The target is a mycothiol-dependent maleylpyruvate isomerase metal-binding domain-containing protein from the Terrabacteria group.

Target sequence: MKLDDLLREEDSGWTEFHRLLDPLSPTEAETPGYFPEGWSVKDLIGHLGSWLAEAGIALERIAAGTYRAGELDIDAKNDEFLEALRPLTLRETHAQAEAARAHTLRTLRSLPEVSEDAAWWIEKAGPAHYATHLPRLREWVEELRSGAFPAGDHV

Starting nanobody, numbered sequentially along the chain: QVQLVESGGALVQPGGSLRLSCAASGFTVSSASSRWYRQAPGKEREWVAGISRNGGKTSYEDSVKGRFTISRDDARNTVYLQMNSLKPEDTAVYYCAAVLPIEDGVFDTEKYWGQGTQVTVSS

The predicted pose of the binder on its target:
């Protein structure tokens, strides 16, 4: 897969993800319930950012010739990420995700060629990962709006 | 529908042994990572042991290492926790959990819980 195609797909998915976030207040973004485990949109942002950072590490190893494909304990990694992210504010979480994305895309552009392993990491941590969450995120944003206090019910 | 049913909890003397079972339905245990957790009165639920999806790796919390063994029987669709040399501090409700991939997700999972089985270690 060509570099330009990967970058275009990633940008498209990231843009759509943020379009869904734009109408949320900070309170709504921190409301638990995205997943039954009590995730908020803030947790989702951190989750996506953490896997983008993992992709960046993998790309660095590919560039150095030290990359080894291996089995990941996905649930253990996700628990580790959420625990590390809990003390951050929404703003810090979002900034960290943006920084991880920027670094990973910069590393991708620096590769002399896009190997199958590099393409896999970008696709799976980027556009495919965003696409996995978009249906639930659309649903959750709608649920948050329906749960808002009625505007005319202030005495 | 995914279900997990724990059994085998009992009252036992210190130094005794118990084997907990977690019967799964609605999925195959070989398609999931399986874990045991426990919750003592007034404490947070804590991880005890885990077995990887492919069955090749097991892991244990430090206080149970060498005394507890997690295993899986794919033919019976059941996960076990063998508990030896039991101590009063092992008293807790023990929960089985299964961690399954979300459809088409690589980095996303769902965790399912059983209802728990009480283990009491007391003289």
């Amino acid at each position: 897969m060509k570099l330009d195609d990967l970058l275009r797909e990633e940008d498209s998915g990231w843009t759509e993800f943020h379009r869904l976030l734009d109408p949320l207040s900070p309170t709504e973004a921190e409301t638990p319930g995205y997943f039954p485990e009590g995730w908020s949109v803030k947790d989702l942002i951190g989750h996506l950012g953490s896997w983008l950072a993992e992709a960046g590490i993998a790309l660095e190893r590919i560039a150095a010739g030290t990359y080894r494909a291996g089995e990941l304990d996905i649930d253990a990694k996700n628990d580790e990420f959420l625990e590390a992210l809990r003390p951050l504010t929404l703003r810090e979480t979002h900034a960290q995700a943006e920084a991880a994305r920027a670094h990973t895309l910069r590393t991708l552009r620096s590769l002399p060629e896009v190997s199958e392993d590099a393409a896999w990491w970008i696709e799976k941590a980027g556009p495919a990962h965003y696409a996995t969450h978009l249906p639930r995120l659309r649903e959750w944003v709608e649920e948050l709006r329906s749960g808002a206090f009625p505007a005319g019910d202030h005495v | 529908q995914v279900q997990l049913v724990e059994s085998g909890g009992a009252l036992v003397q210190p130094g005794g042994s118990l084997r907990l079972s977690c019967a799964a339905s609605g999925f195959t245990v070989s398609s999931a990572s399986s874990r045991w957790y426990r919750q003592a009165p007034g404490k947070e639920r804590e991880w005890v042991a885990g077995i990887s999806r492919n069955g090749g790796k097991t892991s244990y919390e430090d206080s149970v290492k060498g005394r507890f063994t997690i295993s899986r029987d794919d033919a019976r669709n059941t996960v076990y926790l063998q508990m030896n040399s039991l101590k009063p501090e092992d008293t807790a409700v023990y929960y089985c959990a299964a961690v399954l991939p979300i459809e088409d997700g690589v980095f996303d999972t769902e965790k399912y819980w059983g209802q728990g089985t009480q283990v009491t270690v007391s003289s």

All structures and binding changes here are computed predictions, not laboratory measurements.

## Variant 1: N54D, F107Y

The binder's Asn54, in CDR2, hydrogen-bonds to target Glu71. Its Phe107, in CDR3, sits in a target pocket formed by Trp51, Ile74, Trp120, Trp121, Lys124, Ala125 and His129. With N54D and F107Y, predicted binding comes out weaker than for the running best, the starting design. The variant cannot be placed reliably, so its contacts cannot show which edit is responsible.

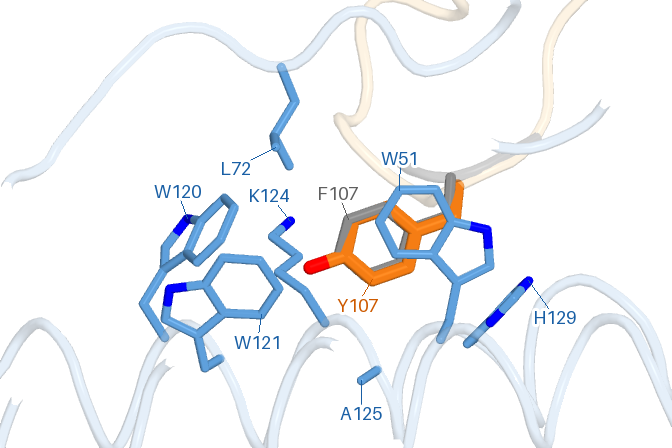
F107Y near target Trp51, Trp120 and Trp121, with the old side chain gray, the new one orange and target residues blue. Dashes in these pictures mark polar contacts in a single prediction; some don't hold up in repeat predictions, and the text doesn't count them.

## Variant 2: F107L

This edit replaces the binder's pocket-filling Phe107 ring with a smaller aliphatic group. According to the structural model, F107L decreases binding to the target. The new contacts are uncertain, but hydrophobicity alone seems insufficient: a pocket lined with tryptophans probably prefers a broad, flat ring.

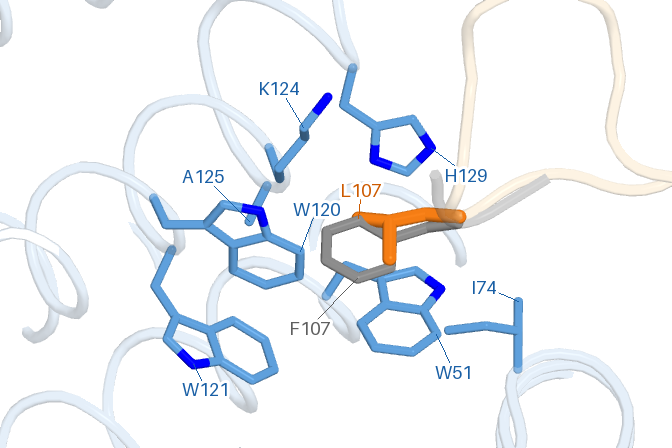
F107L among target Trp51, Ile74 and Trp121.

## Variant 3: V99Y, D108H

In CDR3, Val99 rests against target Asp75, and Asp108 hydrogen-bonds to target His47, His129 and His133. Scored against the target, the variant shows a predicted loss in affinity. No dependable complex emerges. Histidine may suit the histidine cluster less well than a carboxylate does, though the bulkier residue at 99 could also contribute.

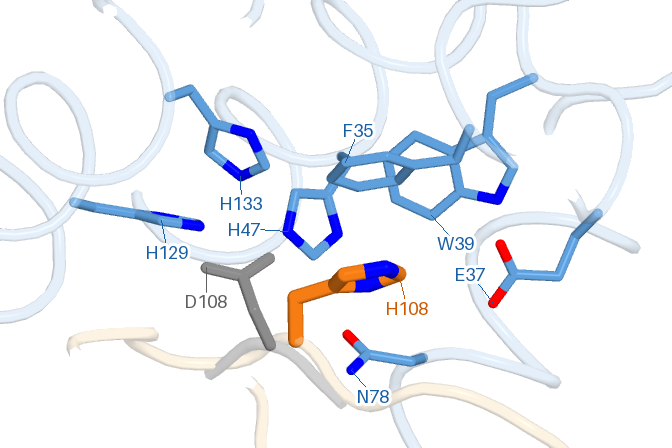
D108H beside target His47, His129 and His133.

## Variant 4: D104R

The binder's Asp104, in CDR3, only grazes target Thr132. What is modeled here is a charge reversal, and it appears to impair binding. Arginine's placement is unresolved, and so marginal an original contact does not explain the loss.

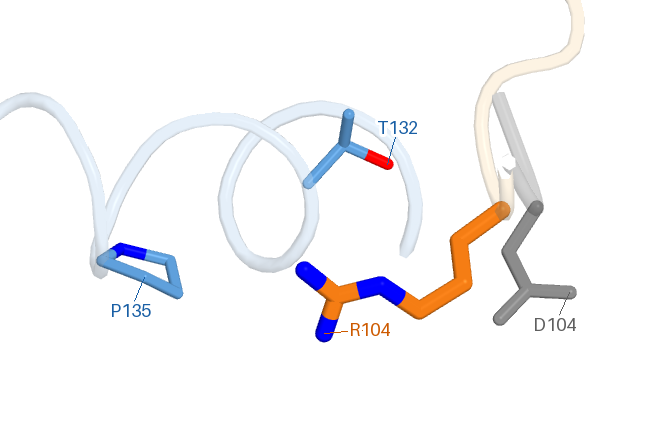
D104R near target Thr132 and Pro135.

## Variant 5: R35I, F107Y, T109V

The binder's Arg35, in CDR1, forms salt bridges with target Asp73, Asp75 and Asp79. In CDR3, Phe107 fills the pocket, while Thr109 touches target Ile74 and hydrogen-bonds to Asp75. Here is what these edits do: they sharply lower predicted affinity. The binding geometry is unclear. Removing a positive charge from beside an acidic patch is plausibly costly, but the three effects cannot be separated.

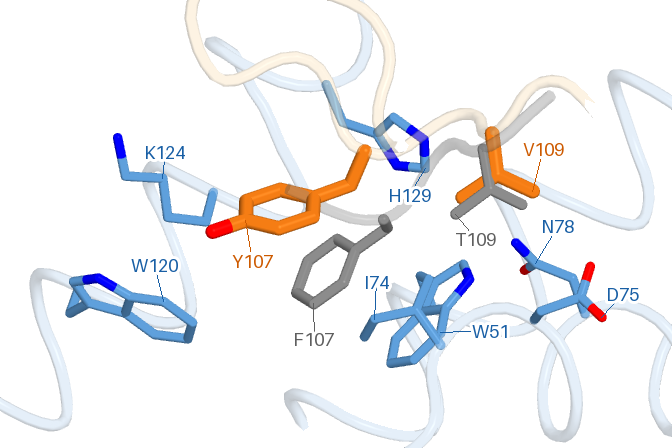
F107Y and T109V laid onto the earlier design's pose, near target Trp51, Ile74 and Asp75.

## Variant 6: F107Y

The only change is a hydroxyl added to the binder's Phe107, amid the target's tryptophans. With F107Y, predicted binding comes out far weaker than for the running best. No trustworthy contacts result, but the largely nonpolar pocket may accommodate a hydroxyl poorly. This edit could account for the losses in variants 1 and 5, although the milder loss alongside N54D is unexplained.

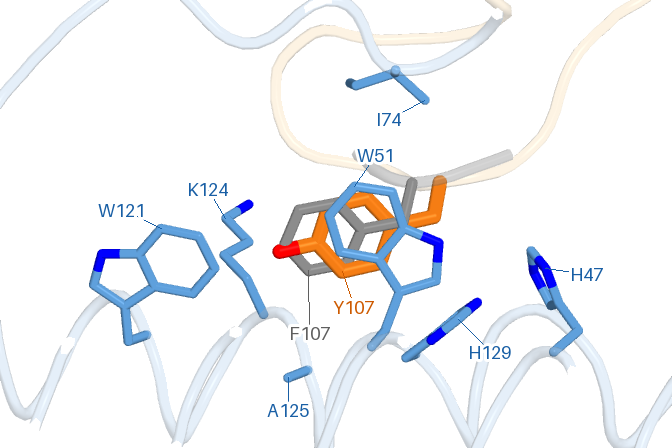
F107Y among target Trp51, Trp121 and Ala125.

## Variant 7: N54G, D108T

The binder's Asn54 hydrogen-bonds to target Glu71, and its Asp108 to the histidine cluster. According to the structural model, these edits decrease binding. The complex is poorly defined. Threonine, neutral and shorter in reach, may engage the histidines less well, but glycine's effect is not isolated.

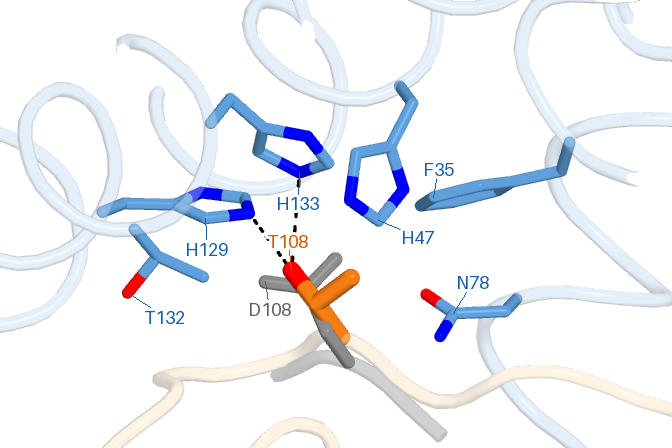
D108T beside target His47, His129 and His133.

## Variant 8: V99R, F107W

The binder's Val99 lies against target Asp75, and its Phe107 occupies the aromatic pocket. This pair of edits, scored against the target, gives a predicted loss in affinity. Neither new side chain can be located with confidence. Tryptophan may be too large for the pocket, or arginine too long for position 99 despite the nearby negative charge.

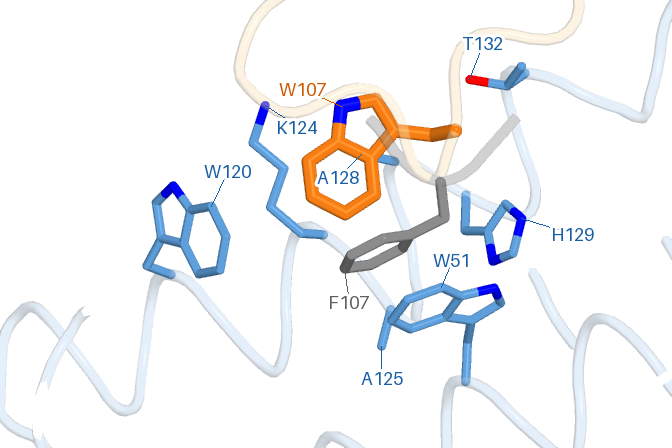
F107W near target Trp51, Trp120 and His129.

## Variant 9: N54Y, T109R, K111Y

The binder's Asn54 contacts target Glu71, Thr109 contacts target Ile74 and Asp75, and CDR3's Lys111 makes a salt bridge with Asp75. The three edits are modeled together, and they appear to impair binding. With no settled arrangement to inspect, crowding at 109 and the missing charge at 111 remain only possible causes.

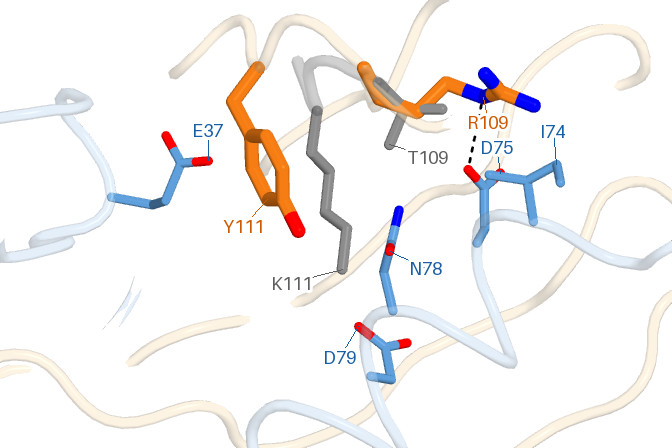
T109R and K111Y near target Glu37, Asp75 and Asp79.

## Variant 10: R35N, V99N, E110G

The binder's Arg35 and Val99 both meet the acidic patch around target Asp75, while Glu110, in CDR3, has no consistent partner. Together, these edits lower predicted affinity. The new interface is uncertain. Losing Arg35's salt bridges is a reasonable suspect, though glycine could also loosen the loop.

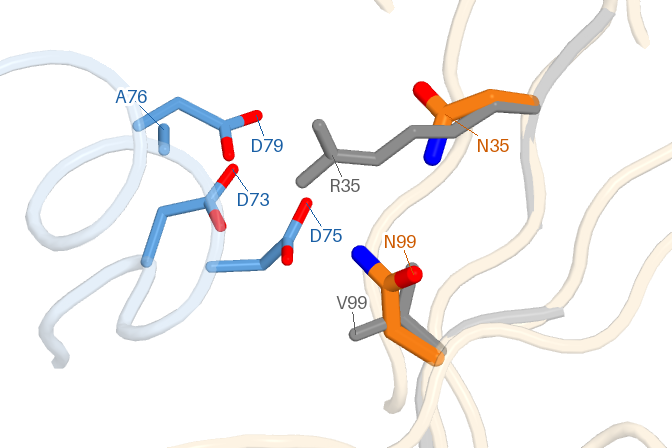
R35N and V99N laid onto the earlier design's pose, near target Asp73, Asp75 and Asp79.

## Variant 11: N54F

This edit removes the CDR2 amide that hydrogen-bonds to target Glu71. With N54F, predicted binding comes out far stronger than for the running best, and the edit is carried forward.

Phe54 lies against target Asp73 and Ile74, and neighboring contacts shift. The binder's Ser33 now touches and hydrogen-bonds to target Asp75, and its Arg35 trades the salt bridge with Asp75 for a hydrogen bond to that residue's backbone. Binder Thr109 loses its Ile74 contact and its hydrogen bond to Asp75. The ring probably helps by covering nonpolar surface on Ile74, which may be worth more than the old hydrogen bond.

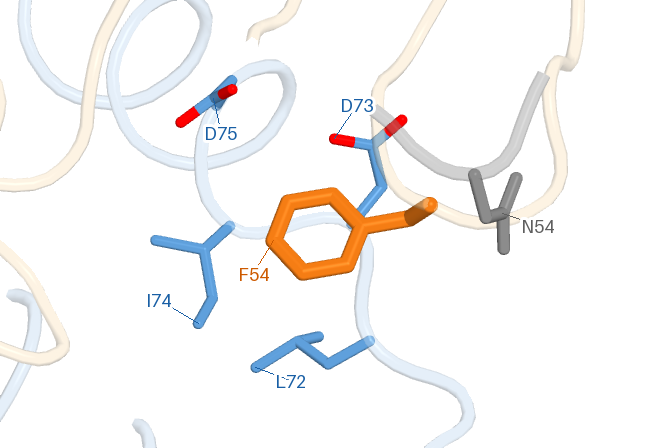
N54F near target Asp73 and Ile74, with the old binder laid onto the new pose.

## Variant 12: S33K, F107H

The binder's Ser33, in CDR1, hydrogen-bonds to target Asp75, and Phe107 still fills the pocket. According to the structural model, these edits greatly decrease binding. No reliable placement is found. Histidine is probably too small and polar for the pocket, and lysine may not fit where serine does.

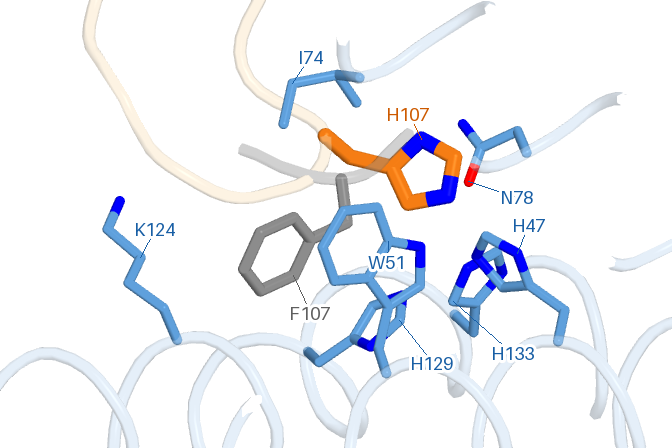
F107H among target Trp51, Ile74 and His129.

## Variant 13: V99I, G105S, K111R

In the running best's CDR3, Val99 touches target Asp75, Gly105 skims target Thr132, and Lys111 makes a backbone hydrogen bond with target Glu37. Scored against the target, this variant shows a predicted gain in affinity, and all three edits are kept.

Ile99 and Ser105 retain their predecessors' contacts, while Arg111 forms a salt bridge with target Asp79. The binder's Arg35 loses its bond to the Asp75 backbone. Arginine's reach into the acidic patch is a plausible explanation, but none of these edits is tested alone.

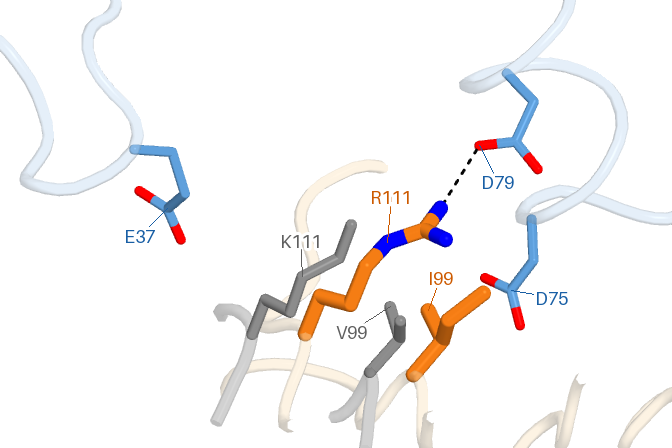
K111R and V99I near target Glu37, Asp75 and Asp79.

## Variant 14: I99K, D108L, T109N

The binder's Ile99 meets target Asp75, Asp108 bonds to the histidine cluster, and Thr109 now only brushes target Asp75 and Asn78. When modeled, the combination appears to impair binding severely. Its contacts cannot be assigned. Leucine's side chain cannot hydrogen-bond to the histidines, which likely contributes, though the other edits may too.

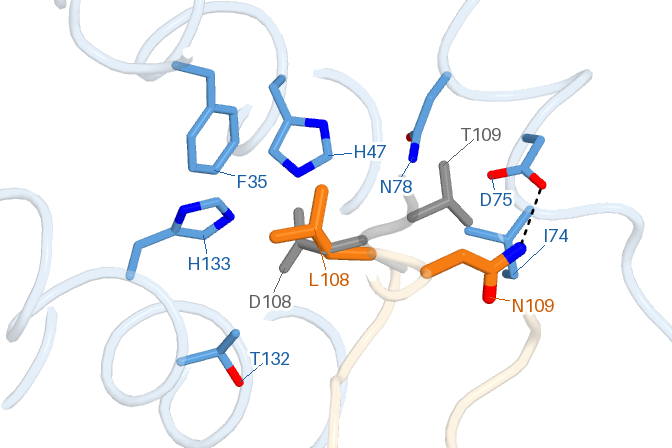
D108L and T109N near target His47, Asn78 and His133.

## Variant 15: T109Y

The binder's Thr109 makes only faint contact with target Asp75 and Asn78. Here is what T109Y does: it lowers predicted affinity by a wide margin. Tyr109 presses against Asn78, and binder Ser105 settles against target Thr132. These added contacts do not explain the loss, but a large ring may strain the loop that presents Phe107 and Asp108.

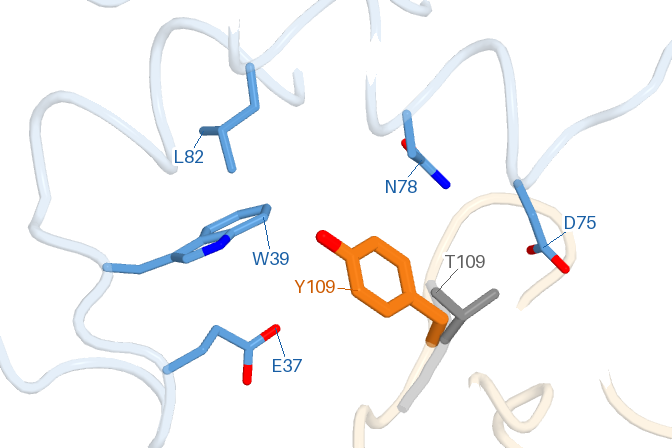
T109Y near target Trp39, Asp75 and Asn78.

## Variant 16: D108Q

The binder's Asp108 hydrogen-bonds to target His47, His129 and His133. With D108Q, predicted binding comes out weaker than for the running best. Gln108 keeps the bonds to His47 and His133 and adds contact with target Phe35 and Thr132, but loses the bond to His129. Binder Ser105 and Arg111 also gain contact with target Thr132 and Glu37, respectively. The broader contact apparently cannot replace a compact, charged group that engages the whole cluster.

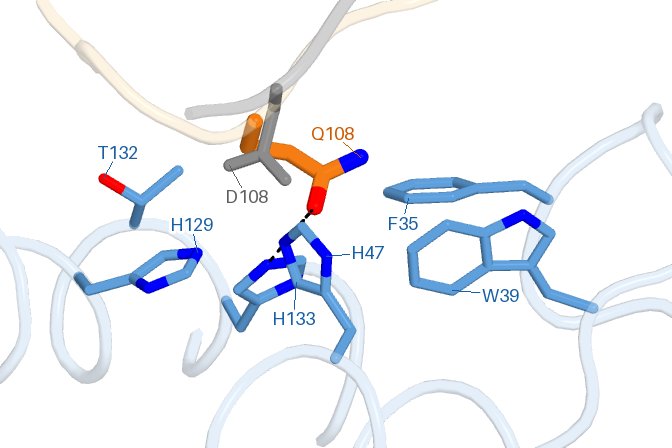
D108Q beside target Phe35, His47, His129 and His133.

## Variant 17: G55N, T109S

The binder's Gly55, in CDR2, has no stable contact, and Thr109 lightly touches target Asp75 and Asn78. According to the structural model, these edits increase binding, and both join the running best.

Neither new residue gains a contact. Instead, binder Phe54 extends onto target Asp75, and Ser105 closes against target Thr132. The loops may seat better, though either edit could be responsible. The Ser105 contact also appears in variants 15 and 16, so it does not ensure a gain.

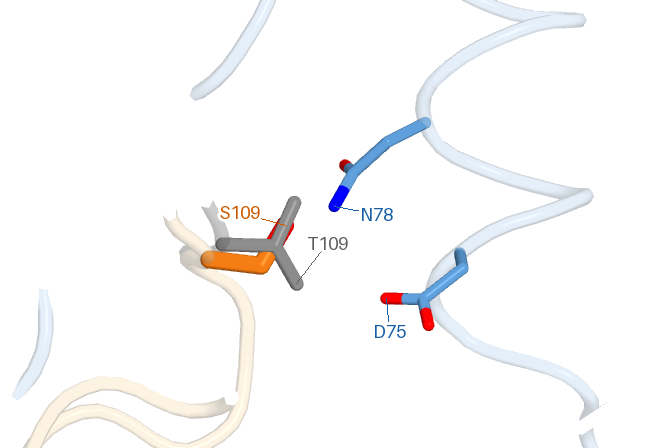
T109S beside target Asp75 and Asn78.

## Variant 18: I99Y, F107Y

The binder's Ile99 rests on target Asp75, and Phe107 reaches the pocket's tryptophans. The two tyrosines, as modeled, appear to impair binding greatly.

Tyr99 touches target Asp75 and Asp79 and hydrogen-bonds to the latter. Binder Tyr37 and Ser109 gain hydrogen bonds to Asp79 and Asp75, respectively. However, Tyr107 loses contact with target Trp120 and Trp121, and Phe54 leaves Asp75. Taken with variant 6, this suggests that extra polar bonds do not compensate for a poorer fit in the pocket.

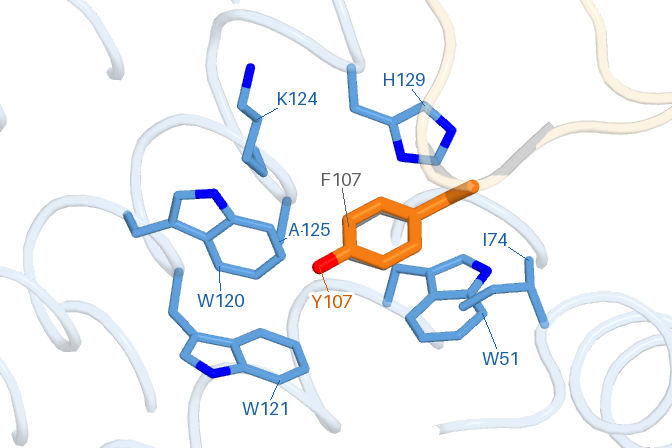
F107Y with target Trp51, Trp120 and Trp121.

## What this target wants from a binder

The best design is variant 17, which carries N54F, G55N, V99I, G105S, T109S and K111R. It is predicted to bind far better than the starting design, and its interface is modeled with confidence.

Final sequence: QVQLVESGGALVQPGGSLRLSCAASGFTVSSASSRWYRQAPGKEREWVAGISRFNGKTSYEDSVKGRFTISRDDARNTVYLQMNSLKPEDTAVYYCAAILPIEDSVFDSERYWGQGTQVTVSS

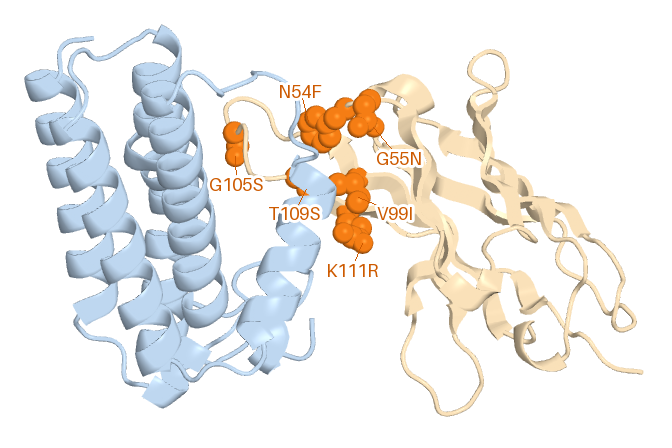
The whole final complex, with the target pale blue, the binder pale orange and side chains that differ from the start as orange spheres.

The predictions favor keeping two CDR3 anchors. Phenylalanine at 107 fills the tryptophan-lined pocket while its backbone bonds to target Asn78, and neighboring Val106 covers target Trp120 and Lys124. Aspartate at 108 engages the histidine cluster. Every variant that alters either anchor fares worse, with F107L, F107Y and D108Q tested alone.

Along the target's acidic stretch from Asp73 to Asp79, the predictions favor phenylalanine at binder position 54, the only gain traced to a single edit, supported by positive and small polar side chains. In the final model, binder Arg35 and Arg111 pair with Asp79 and Arg53 with Asp75, while Ser33 and Ser52 hydrogen-bond to Asp75 and Asp73, respectively. Valine or isoleucine at 99 and a small residue at 109 are also favored, though that evidence comes mostly from combined edits.

The predictions argue against bulk at 109, arginine at 104 and, less directly, removing Arg35. They also caution against adding contacts at the anchors' expense, since variants that do so are still predicted to bind less well.